# Recognition of a Robinsoniella DNA ligase by a nanobody

Target, from the ATP-dependent DNA ligase of Robinsoniella: MANEEYIVTGYIYKVRNIYSLVLGRYRNGRLLYKGHITLGVSAGVIKTLVPTGRNPFSILPKGNENAIWVAHQVCTVEYIPNTKGAMRQPVFKGMRLDVYPEEVEE

Starting binder, a nanobody (VHH): QVQLVESGGGLVRPGGSLRLSCAASGSISSIVAMGWYRQAPGKQRELVARIRGDGKTFYADSVKGRFTISRDNAKNAVYLQMNSLKPEDTAVYYCNARRVTGGVEEYWGQGTQVTVSS

Modelled complex:
């Protein structure tokens, strides 16, 4: 299993207290969209996020029309290694309050 | 509840070196990162260097290769070794500590002046 850091940029409410976090990473100062993480995300985590109301991506990524954008924080995601450009079976492993968003690059 | 005291600033000629020190005291057990920021007159405060509790370090591009941050856990202190100083490095340097208890708290020192001038 791999453990990698991702920027939490927002969240999406799904159903019945199920939430997804919207992930990003920097490349050369540009924020890249890196998909969602749902498994392991609790309502308690969502309560800690601070809404900003501003889409941080240059173009709104598809599937994020209902995102609530937040002040950026960092989390750890665990997933199956050797995936070509995508996370397989990703699991949220917690917030990394010791890591600053600008430090999280591809 | 965290006090940060900087020292080591001063006047130095271009090409010279200085070593800044920051001692942390108070409720320090929950400090997860420490670092240095600087602010020149008329400019925004900017990150210079940061060291995390796991020892990982980060530097602003403008100081990479010239500055080194380090930590002494026994003394609860962080240091910034500044080599090959340039006039553009002139600023007030602030020690910062991030503490996490239930939320994030940022603590700042009072600052120490660094002046690089002929």
């Amino acid at each position: 299993m791999a453990n990698e850091e991702y920027i939490v940029t927002g969240y999406i409410y799904k159903v019945r207290n199920i939430y997804s976090l919207v992930l990003g990473r920097y490349r050369n100062g540009r924020l890249l969209y890196k998909g969602h993480i749902t498994l392991g995300v609790s309502a308690g985590v969502i309560k800690t996020l601070v809404p900003t109301g501003r889409n941080p991506f240059s173009i709104l990524p598809k599937g994020n029309e209902n995102a609530i954008w937040v002040a950026h924080q960092v989390c750890t995601v665990e997933y199956i290694p050797n995936t070509k450009g995508a996370m397989r079976q990703p699991v949220f492993k917690g917030m990394r309050l010791d890591v600053y968003p600008e430090e999280v690059e591809e | 509840q965290v006090q940060l005291v900087e020292s080591g600033g001063g006047l130095v000629r271009p090409g010279g070196s200085l070593r800044l020190s920051c001692a942390a005291s108070g409720s320090i057990s929950s400090i997860v990162a420490m670092g240095w920021y600087r602010q020149a007159p008329g400019k925004q405060r900017e990150l210079v260097a940061r060291i995390r509790g796991d020892g990982k370090t980060f530097y602003a591009d403008s100081v990479k290769g010239r500055f080194t941050i380090s930590r002494d856990n026994a003394k609860n202190a962080v240091y910034l070794q500044m080599n090959s100083l340039k006039p553009e490095d002139t600023a007030v340097y602030y020690c910062n500590a991030r503490r996490v208890t239930g939320g994030v708290e940022e603590y700042w020192g009072q600052g120490t002046q660094v002046t690089v001038s002929s």

Residues are numbered sequentially along each chain, without an antibody numbering scheme. All structures and binding changes described here were predicted by computation, and none was observed experimentally.

The site lay near the C-terminus of the target sequence, where a loop presented Leu97, Asp98, Val99 and Tyr100, followed by the helical Glu102 and Glu103. The binder's CDR1 met target Asp98, its CDR2 reached the glutamates, and its CDR3 lay against target Leu97 and Tyr100. Each mutant was compared with the parent sequence, meaning the best design up to that point.

## p.Val100Arg

The first mutation was p.Val100Arg, and predicted binding worsened greatly. Binder Val100, in CDR3, had rested against target Leu97. The mutant could not be placed reliably on the target, so there were no new contacts to explain the loss.

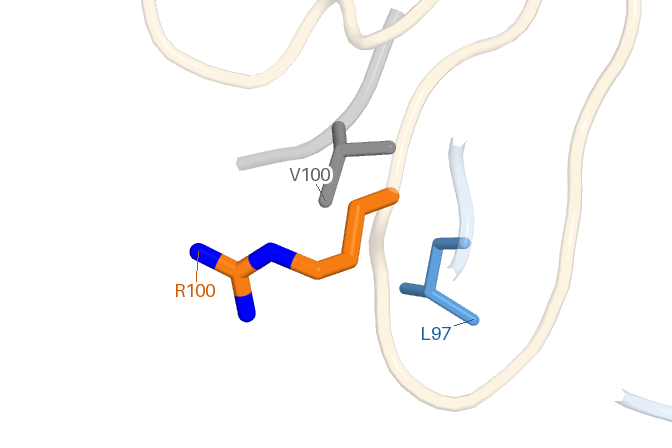
Binder p.Val100Arg beside target Leu97, with the old side chain in gray, the new one in orange and target residues in blue. Dashes in these pictures mark polar contacts in a single prediction; some don't hold up in repeat predictions, and the text doesn't count them.

## p.Arg50Gly

Introduced into the binder, p.Arg50Gly gave a greatly improved predicted affinity. Arg50, in CDR2, had lain against target Tyr100 and formed salt bridges with target Glu102 and Glu103, whereas glycine only grazed the tyrosine. Binder Arg52 also lost a salt bridge to target Glu5, and binder Arg98 a hydrogen bond to the tyrosine.

In exchange, binder Ala33 and Tyr37 closed around target Tyr100, and binder Gly35 made a backbone hydrogen bond to it. Removing the long side chain probably let the ring settle deeper, a fit worth more than exposed salt bridges. This mutant became the parent sequence.

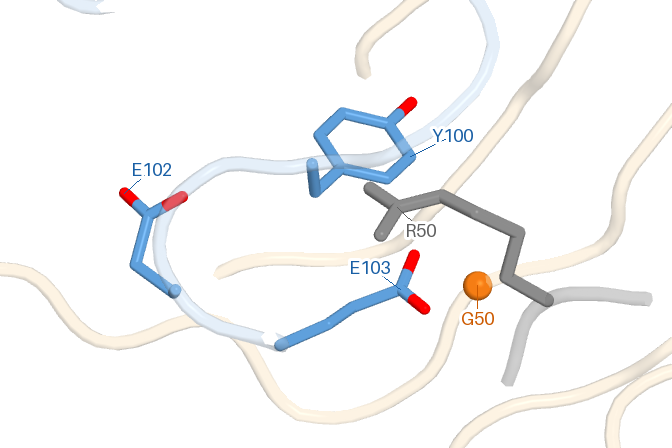
Binder p.Arg50Gly with target Tyr100, Glu102 and Glu103.

## p.Val100Arg alongside Gly50

The predicted outcome of p.Val100Arg on the new parent was an improvement. Arginine lay against target Leu97 as valine had, while binder Val32 gained contact with that leucine and binder Arg52 with target Asp98. A small adjustment of the pose may have been responsible. The same mutation thus had opposite effects in different backgrounds, and this time it was carried forward.

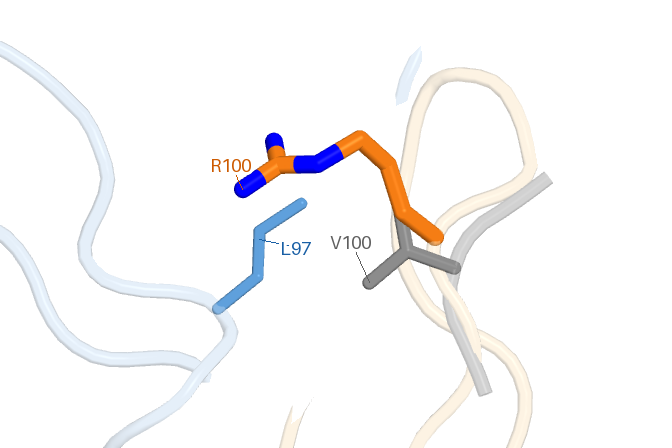
Binder p.Val100Arg with target Leu97.

## p.Gly53Arg

The mutation p.Gly53Arg was expected to leave binding about as it was. Neither residue at this CDR2 position touched the target consistently, and the parent was kept.

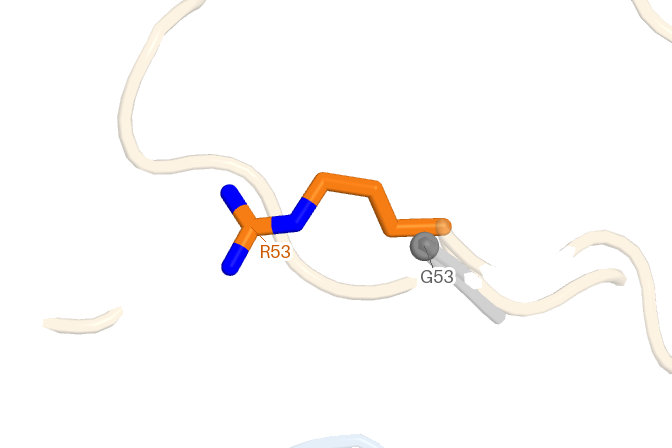
Binder p.Gly53Arg, with no target residue near enough to be drawn.

## p.Asn96Thr and p.Arg98Lys

With p.Asn96Thr and p.Arg98Lys together in CDR3, binding was expected to fall far below the parent's. Threonine still hydrogen-bonded to target Tyr100 but lacked the asparagine's backbone hydrogen bond and close fit against it. Lysine stayed against the tyrosine but lost the arginine's hydrogen bond to the backbone of target Leu97. Either change could have been costly, and the pair was discarded.

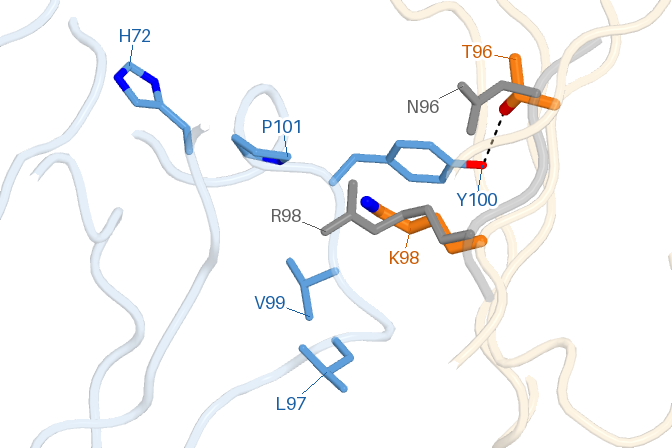
Binder p.Asn96Thr and p.Arg98Lys with target His72, Leu97, Val99, Tyr100 and Pro101.

## p.Phe58Ile

Next came p.Phe58Ile, for which predicted binding worsened greatly. Both side chains at this CDR2 position touched target Glu103. However, binder Asn96 lost its backbone hydrogen bond and packing with target Tyr100, although binder Met34 gained a backbone hydrogen bond there. Binder Asp54 also approached the like-charged target Asp98. The flat ring may have steadied the pose as a branched side chain could not, and Phe58 stayed.

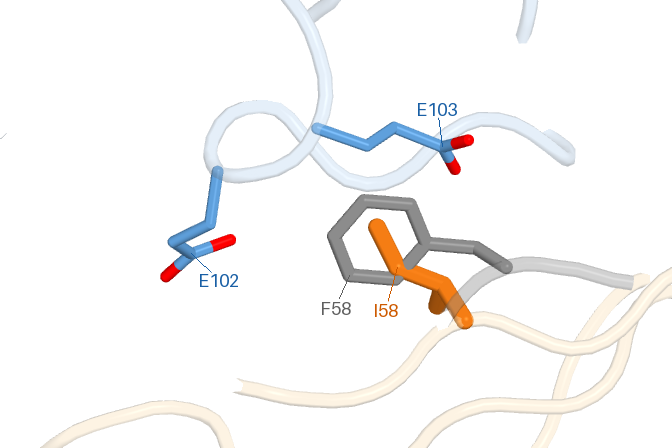
Binder p.Phe58Ile with target Glu102 and Glu103.

## p.Phe58Val and p.Gly103Arg

Introduced together, p.Phe58Val and p.Gly103Arg severely compromised the predicted affinity. Valine still met target Glu103. In CDR3, Gly103 had brushed target Thr48 and Leu97, and arginine brushed only Thr48. Binder Arg98 gained a hydrogen bond to target Gln73, but binder Asn96 loosened on target Tyr100 just as with isoleucine. This suggested a cost from losing the ring, though the mutations were not separated. Neither was kept.

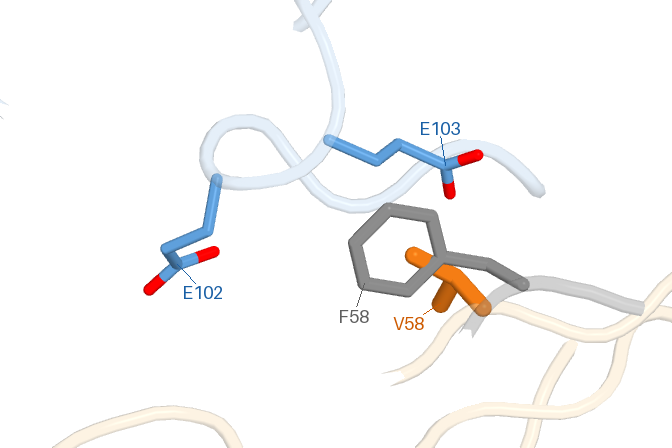
Binder p.Phe58Val with target Glu102 and Glu103.

## p.Ala33Asn and p.Arg100Val

The predicted outcome of p.Ala33Asn with p.Arg100Val was a loss. In CDR1, asparagine kept alanine's contacts with target Asp98 and Tyr100 and added a hydrogen bond to the Asp98 backbone. Valine still touched target Leu97, but the contacts gained with binder Arg100 disappeared, and binder Arg98 moved its hydrogen bond from the backbone of target Leu97 to that of Val99. Reversing an earlier gain might alone explain the result, leaving the asparagine's effect uncertain. The parent stood.

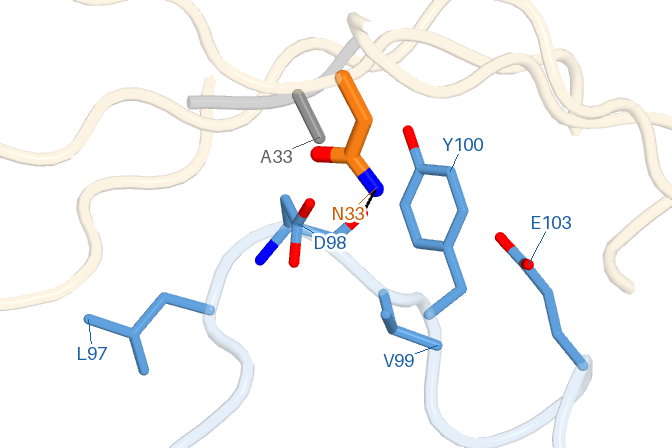
Binder p.Ala33Asn with target Leu97, Asp98, Val99, Tyr100 and Glu103.

## p.Met34Ser and p.Arg98Val

The pair p.Met34Ser and p.Arg98Val was expected to weaken binding greatly. Met34, in CDR1, had only grazed target Tyr100, whereas Arg98 had lain against it and bonded to the target backbone. No dependable complex emerged. Valine cannot supply that side-chain hydrogen bond, and serine might have disturbed the nanobody core, where this methionine usually points. Both were dropped.

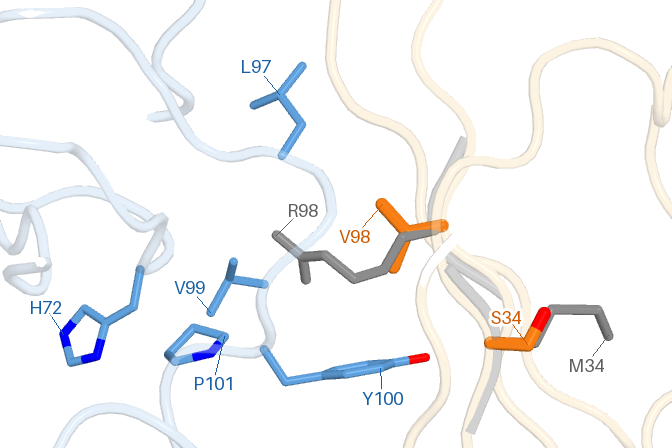
Binder p.Met34Ser and p.Arg98Val overlaid on the parent's pose, with target His72, Leu97, Val99, Tyr100 and Pro101.

## p.Gly35Arg

Once p.Gly35Arg was introduced, binding was expected to decrease sharply relative to the parent. Gly35, in CDR1, had made a backbone hydrogen bond to target Tyr100, and the mutant had no well-defined binding position. Arginine probably filled the space the tyrosine needed, so glycine was retained.

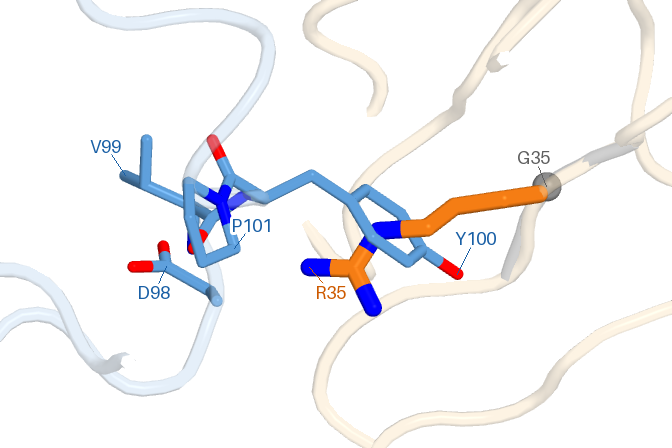
Binder p.Gly35Arg overlaid on the parent's pose, with target Asp98, Val99, Tyr100 and Pro101.

## p.Val32Ala and p.Phe58Tyr

For p.Val32Ala with p.Phe58Tyr, predicted binding worsened. In CDR1, alanine kept valine's contact with target Asp98 but no longer reached Leu97. Tyrosine preserved the ring against target Glu103 and also touched Glu102. Reduced hydrophobic cover of the leucine was a plausible cause, but an effect of the added hydroxyl could not be excluded. The parent was unchanged.

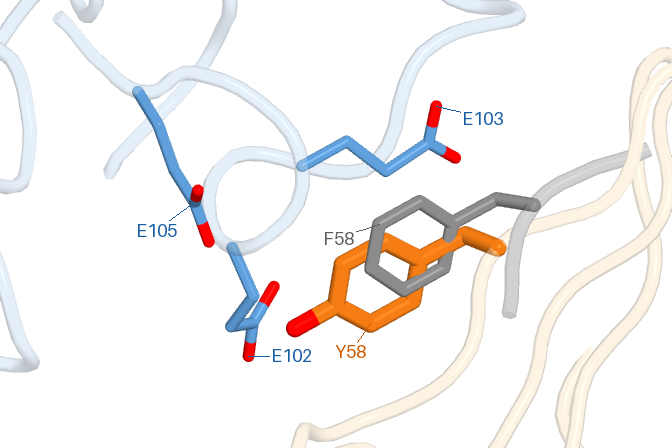
Binder p.Phe58Tyr with target Glu102, Glu103 and Glu105.

## p.Arg98Phe

Introduced alone, p.Arg98Phe gave a far poorer predicted affinity and no reliable model of the complex. Phenylalanine could in principle lie against target Tyr100, but it cannot donate arginine's hydrogen bond to the target Leu97 backbone. An aromatic surface seemed insufficient, and Arg98 stayed.

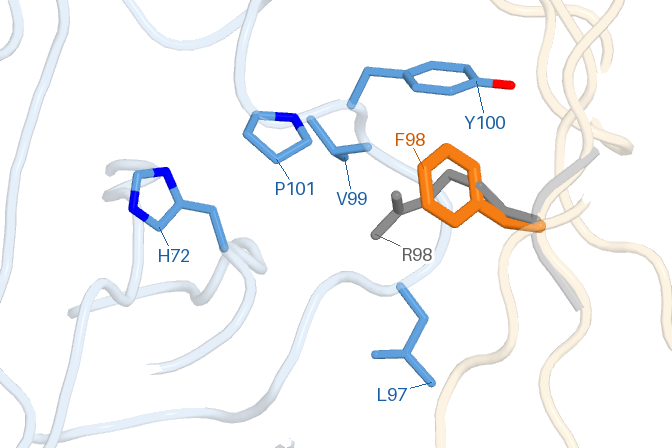
Binder p.Arg98Phe overlaid on the parent's pose, with target His72, Leu97, Val99, Tyr100 and Pro101.

## p.Arg100Gly

The predicted outcome of p.Arg100Gly was essentially no change, although glycine only skimmed target Leu97 where arginine had rested on it. The earlier gain at this position may therefore have owed more to removing the β-branched valine than to arginine's charge or reach. The parent kept Arg100.

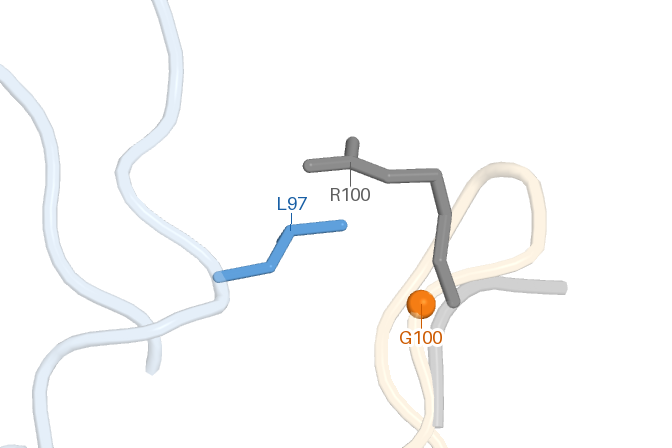
Binder p.Arg100Gly with target Leu97.

## p.Ala33Gly and p.Gly103Pro

Together, p.Ala33Gly and p.Gly103Pro were expected to weaken binding greatly. Without its methyl group, binder residue 33 lost target Asp98 and only grazed Tyr100. Proline lightly touched target Thr48 and Val50, giving up Leu97, and binder Arg98 again shifted its hydrogen bond to the target Val99 backbone. A looser tyrosine pocket or a stiffened CDR3 could have been responsible. Neither mutation was retained.

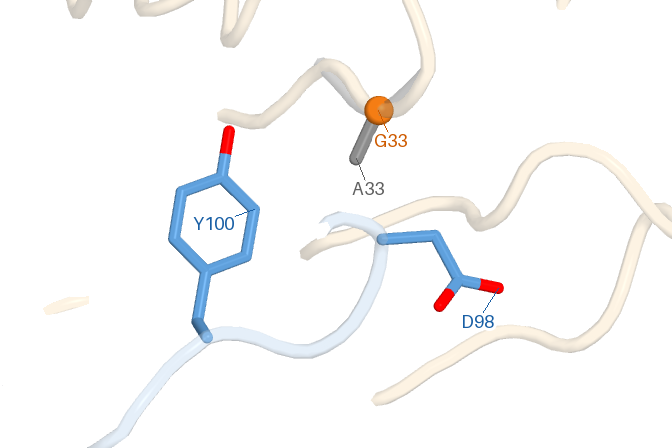
Binder p.Ala33Gly with target Asp98 and Tyr100.

## p.Gly102Glu

With p.Gly102Glu in CDR3, binding was expected to stay about level with the parent's. Both residues made only glancing contact with target Thr48, so the new carboxylate probably faced solvent. It was not adopted.

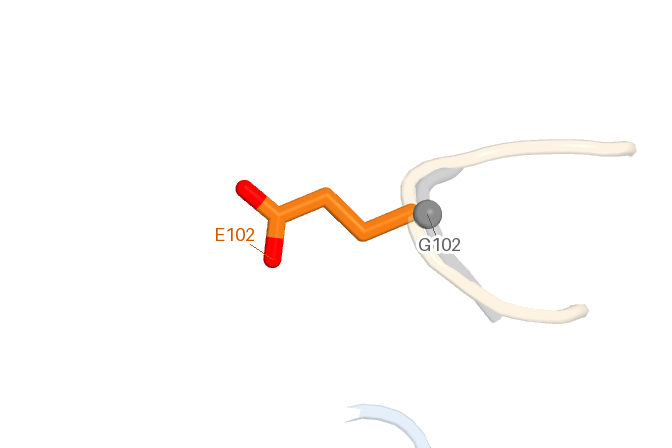
Binder p.Gly102Glu, with no target residue near enough to be drawn.

## p.Gly103Asn

At the neighboring position, p.Gly103Asn worsened predicted binding. Asparagine sat more closely against target Thr48 than glycine had, but lost the light touch on Leu97, while binder Arg52 left target Asp98. Every mutant replacing Gly103 fared worse, suggesting that this CDR3 turn relied on glycine's backbone freedom, though only this one isolated the position. Glycine stayed.

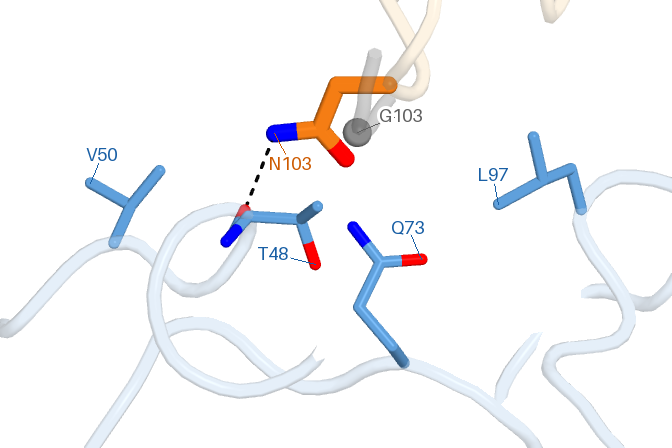
Binder p.Gly103Asn with target Thr48, Val50, Gln73 and Leu97.

## p.Arg98Leu

Introduced into the parent, p.Arg98Leu severely compromised the predicted affinity, and no trustworthy pose was found. Like phenylalanine, leucine offered a nonpolar surface for target Tyr100 but no donor for the target Leu97 backbone. Since the lysine mutant had also lost that bond, the guanidinium group itself seemed important, and it was kept.

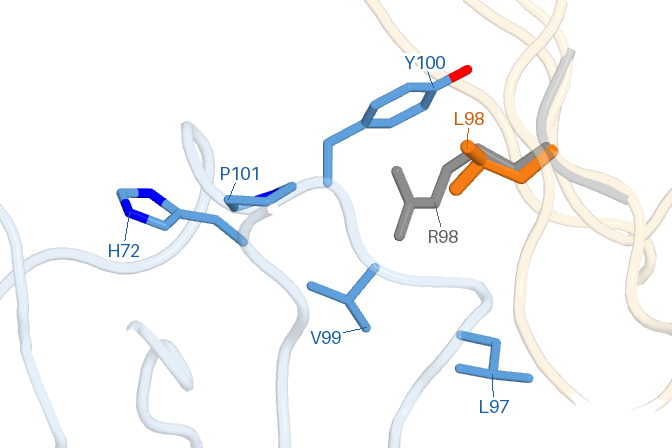
Binder p.Arg98Leu overlaid on the parent's pose, with target His72, Leu97, Val99, Tyr100 and Pro101.

## p.Asn96Val

The predicted outcome of p.Asn96Val was a large loss. Asparagine had hydrogen-bonded to target Tyr100 and fitted closely against it, whereas valine hardly reached it. Binder Gly35 also lost its backbone hydrogen bond to the tyrosine. As the threonine mutant had suggested, a β-branched side chain seemed a poor substitute for the amide in this pocket. Asn96 remained.

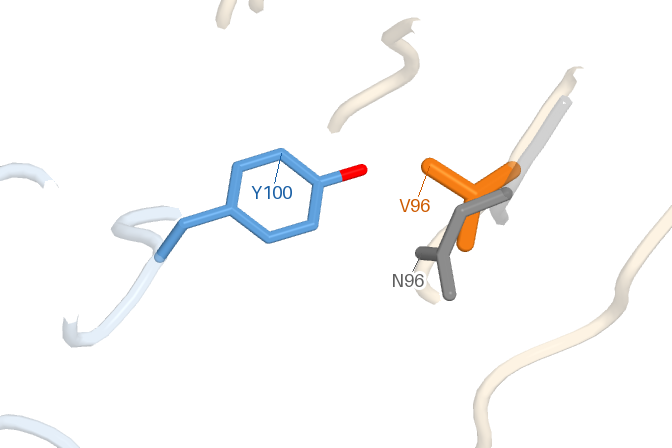
Binder p.Asn96Val with target Tyr100.

## p.Gly53Arg and p.Asp54Ser

The CDR2 pair p.Gly53Arg and p.Asp54Ser was expected to improve binding. Neither position held a lasting target contact before or after, so direct contacts offered no explanation. Because p.Gly53Arg alone had been neutral, the gain pointed to p.Asp54Ser or to the combination. A more positive loop may have suited the acidic site, especially as binder Asp54 had approached target Asp98 in some earlier models. Both mutations were carried forward.

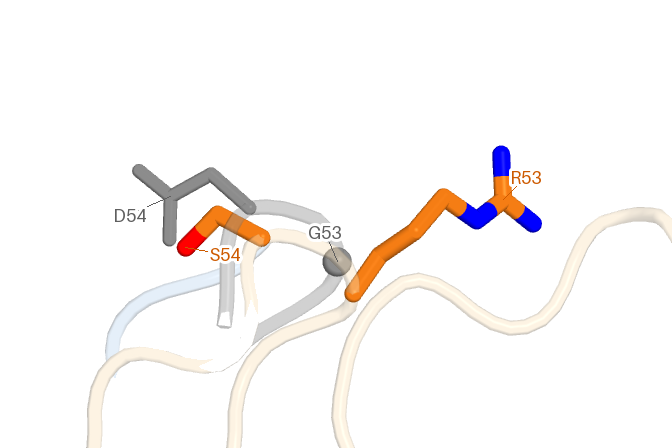
Binder p.Gly53Arg and p.Asp54Ser, with no target residue near enough to be drawn.

## The resulting design

The best design combined p.Arg50Gly, p.Gly53Arg, p.Asp54Ser and p.Val100Arg. Its interface was modelled with confidence, and its predicted binding was far better than that of the starting binder.

Final binder: QVQLVESGGGLVRPGGSLRLSCAASGSISSIVAMGWYRQAPGKQRELVAGIRRSGKTFYADSVKGRFTISRDNAKNAVYLQMNSLKPEDTAVYYCNARRRTGGVEEYWGQGTQVTVSS

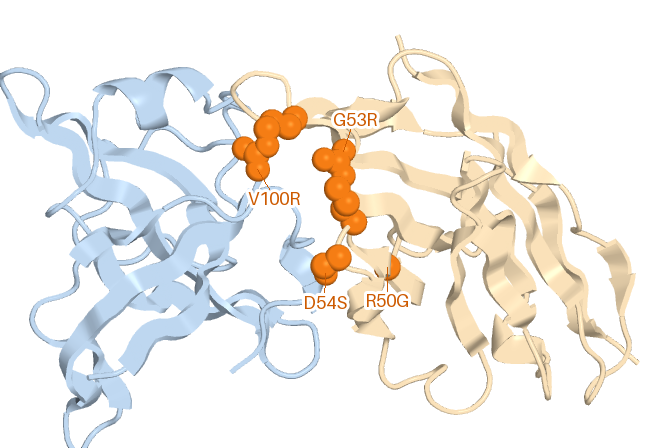
The whole final complex, with the target in pale blue, the binder in pale orange and side chains that differ from the start as orange spheres.

## What the target asks of a binder

The predictions favored, above all, a pocket for target Tyr100. On the binder, glycines at 35 and 50 appeared to leave room, while Ala33 and framework Tyr37 and Leu47 lined the space. Asn96 hydrogen-bonded to the tyrosine, and Arg98 lay against it while bonding to the target Leu97 backbone.

Around the pocket, the models favored nonpolar cover for target Leu97, supplied by binder Val32 and Val104, together with a phenylalanine at binder 58 against target Glu103 and a flexible glycine at binder 103. Binder position 100 accepted arginine or glycine once Gly50 was present. The target's glutamates still found partners, Glu102 in a hydrogen bond with binder Tyr37 and Glu103 in a salt bridge with binder Arg52. Less negative charge around binder 53 and 54 seemed helpful, while binder 102 tolerated a glutamate.

The predictions argued against arginine at binder 35 or 50, even where it offered salt bridges, against branched aliphatic residues at 58 or 96, and against replacing Arg98. An added contact at the rim did not make up for a poorer modelled fit around target Tyr100.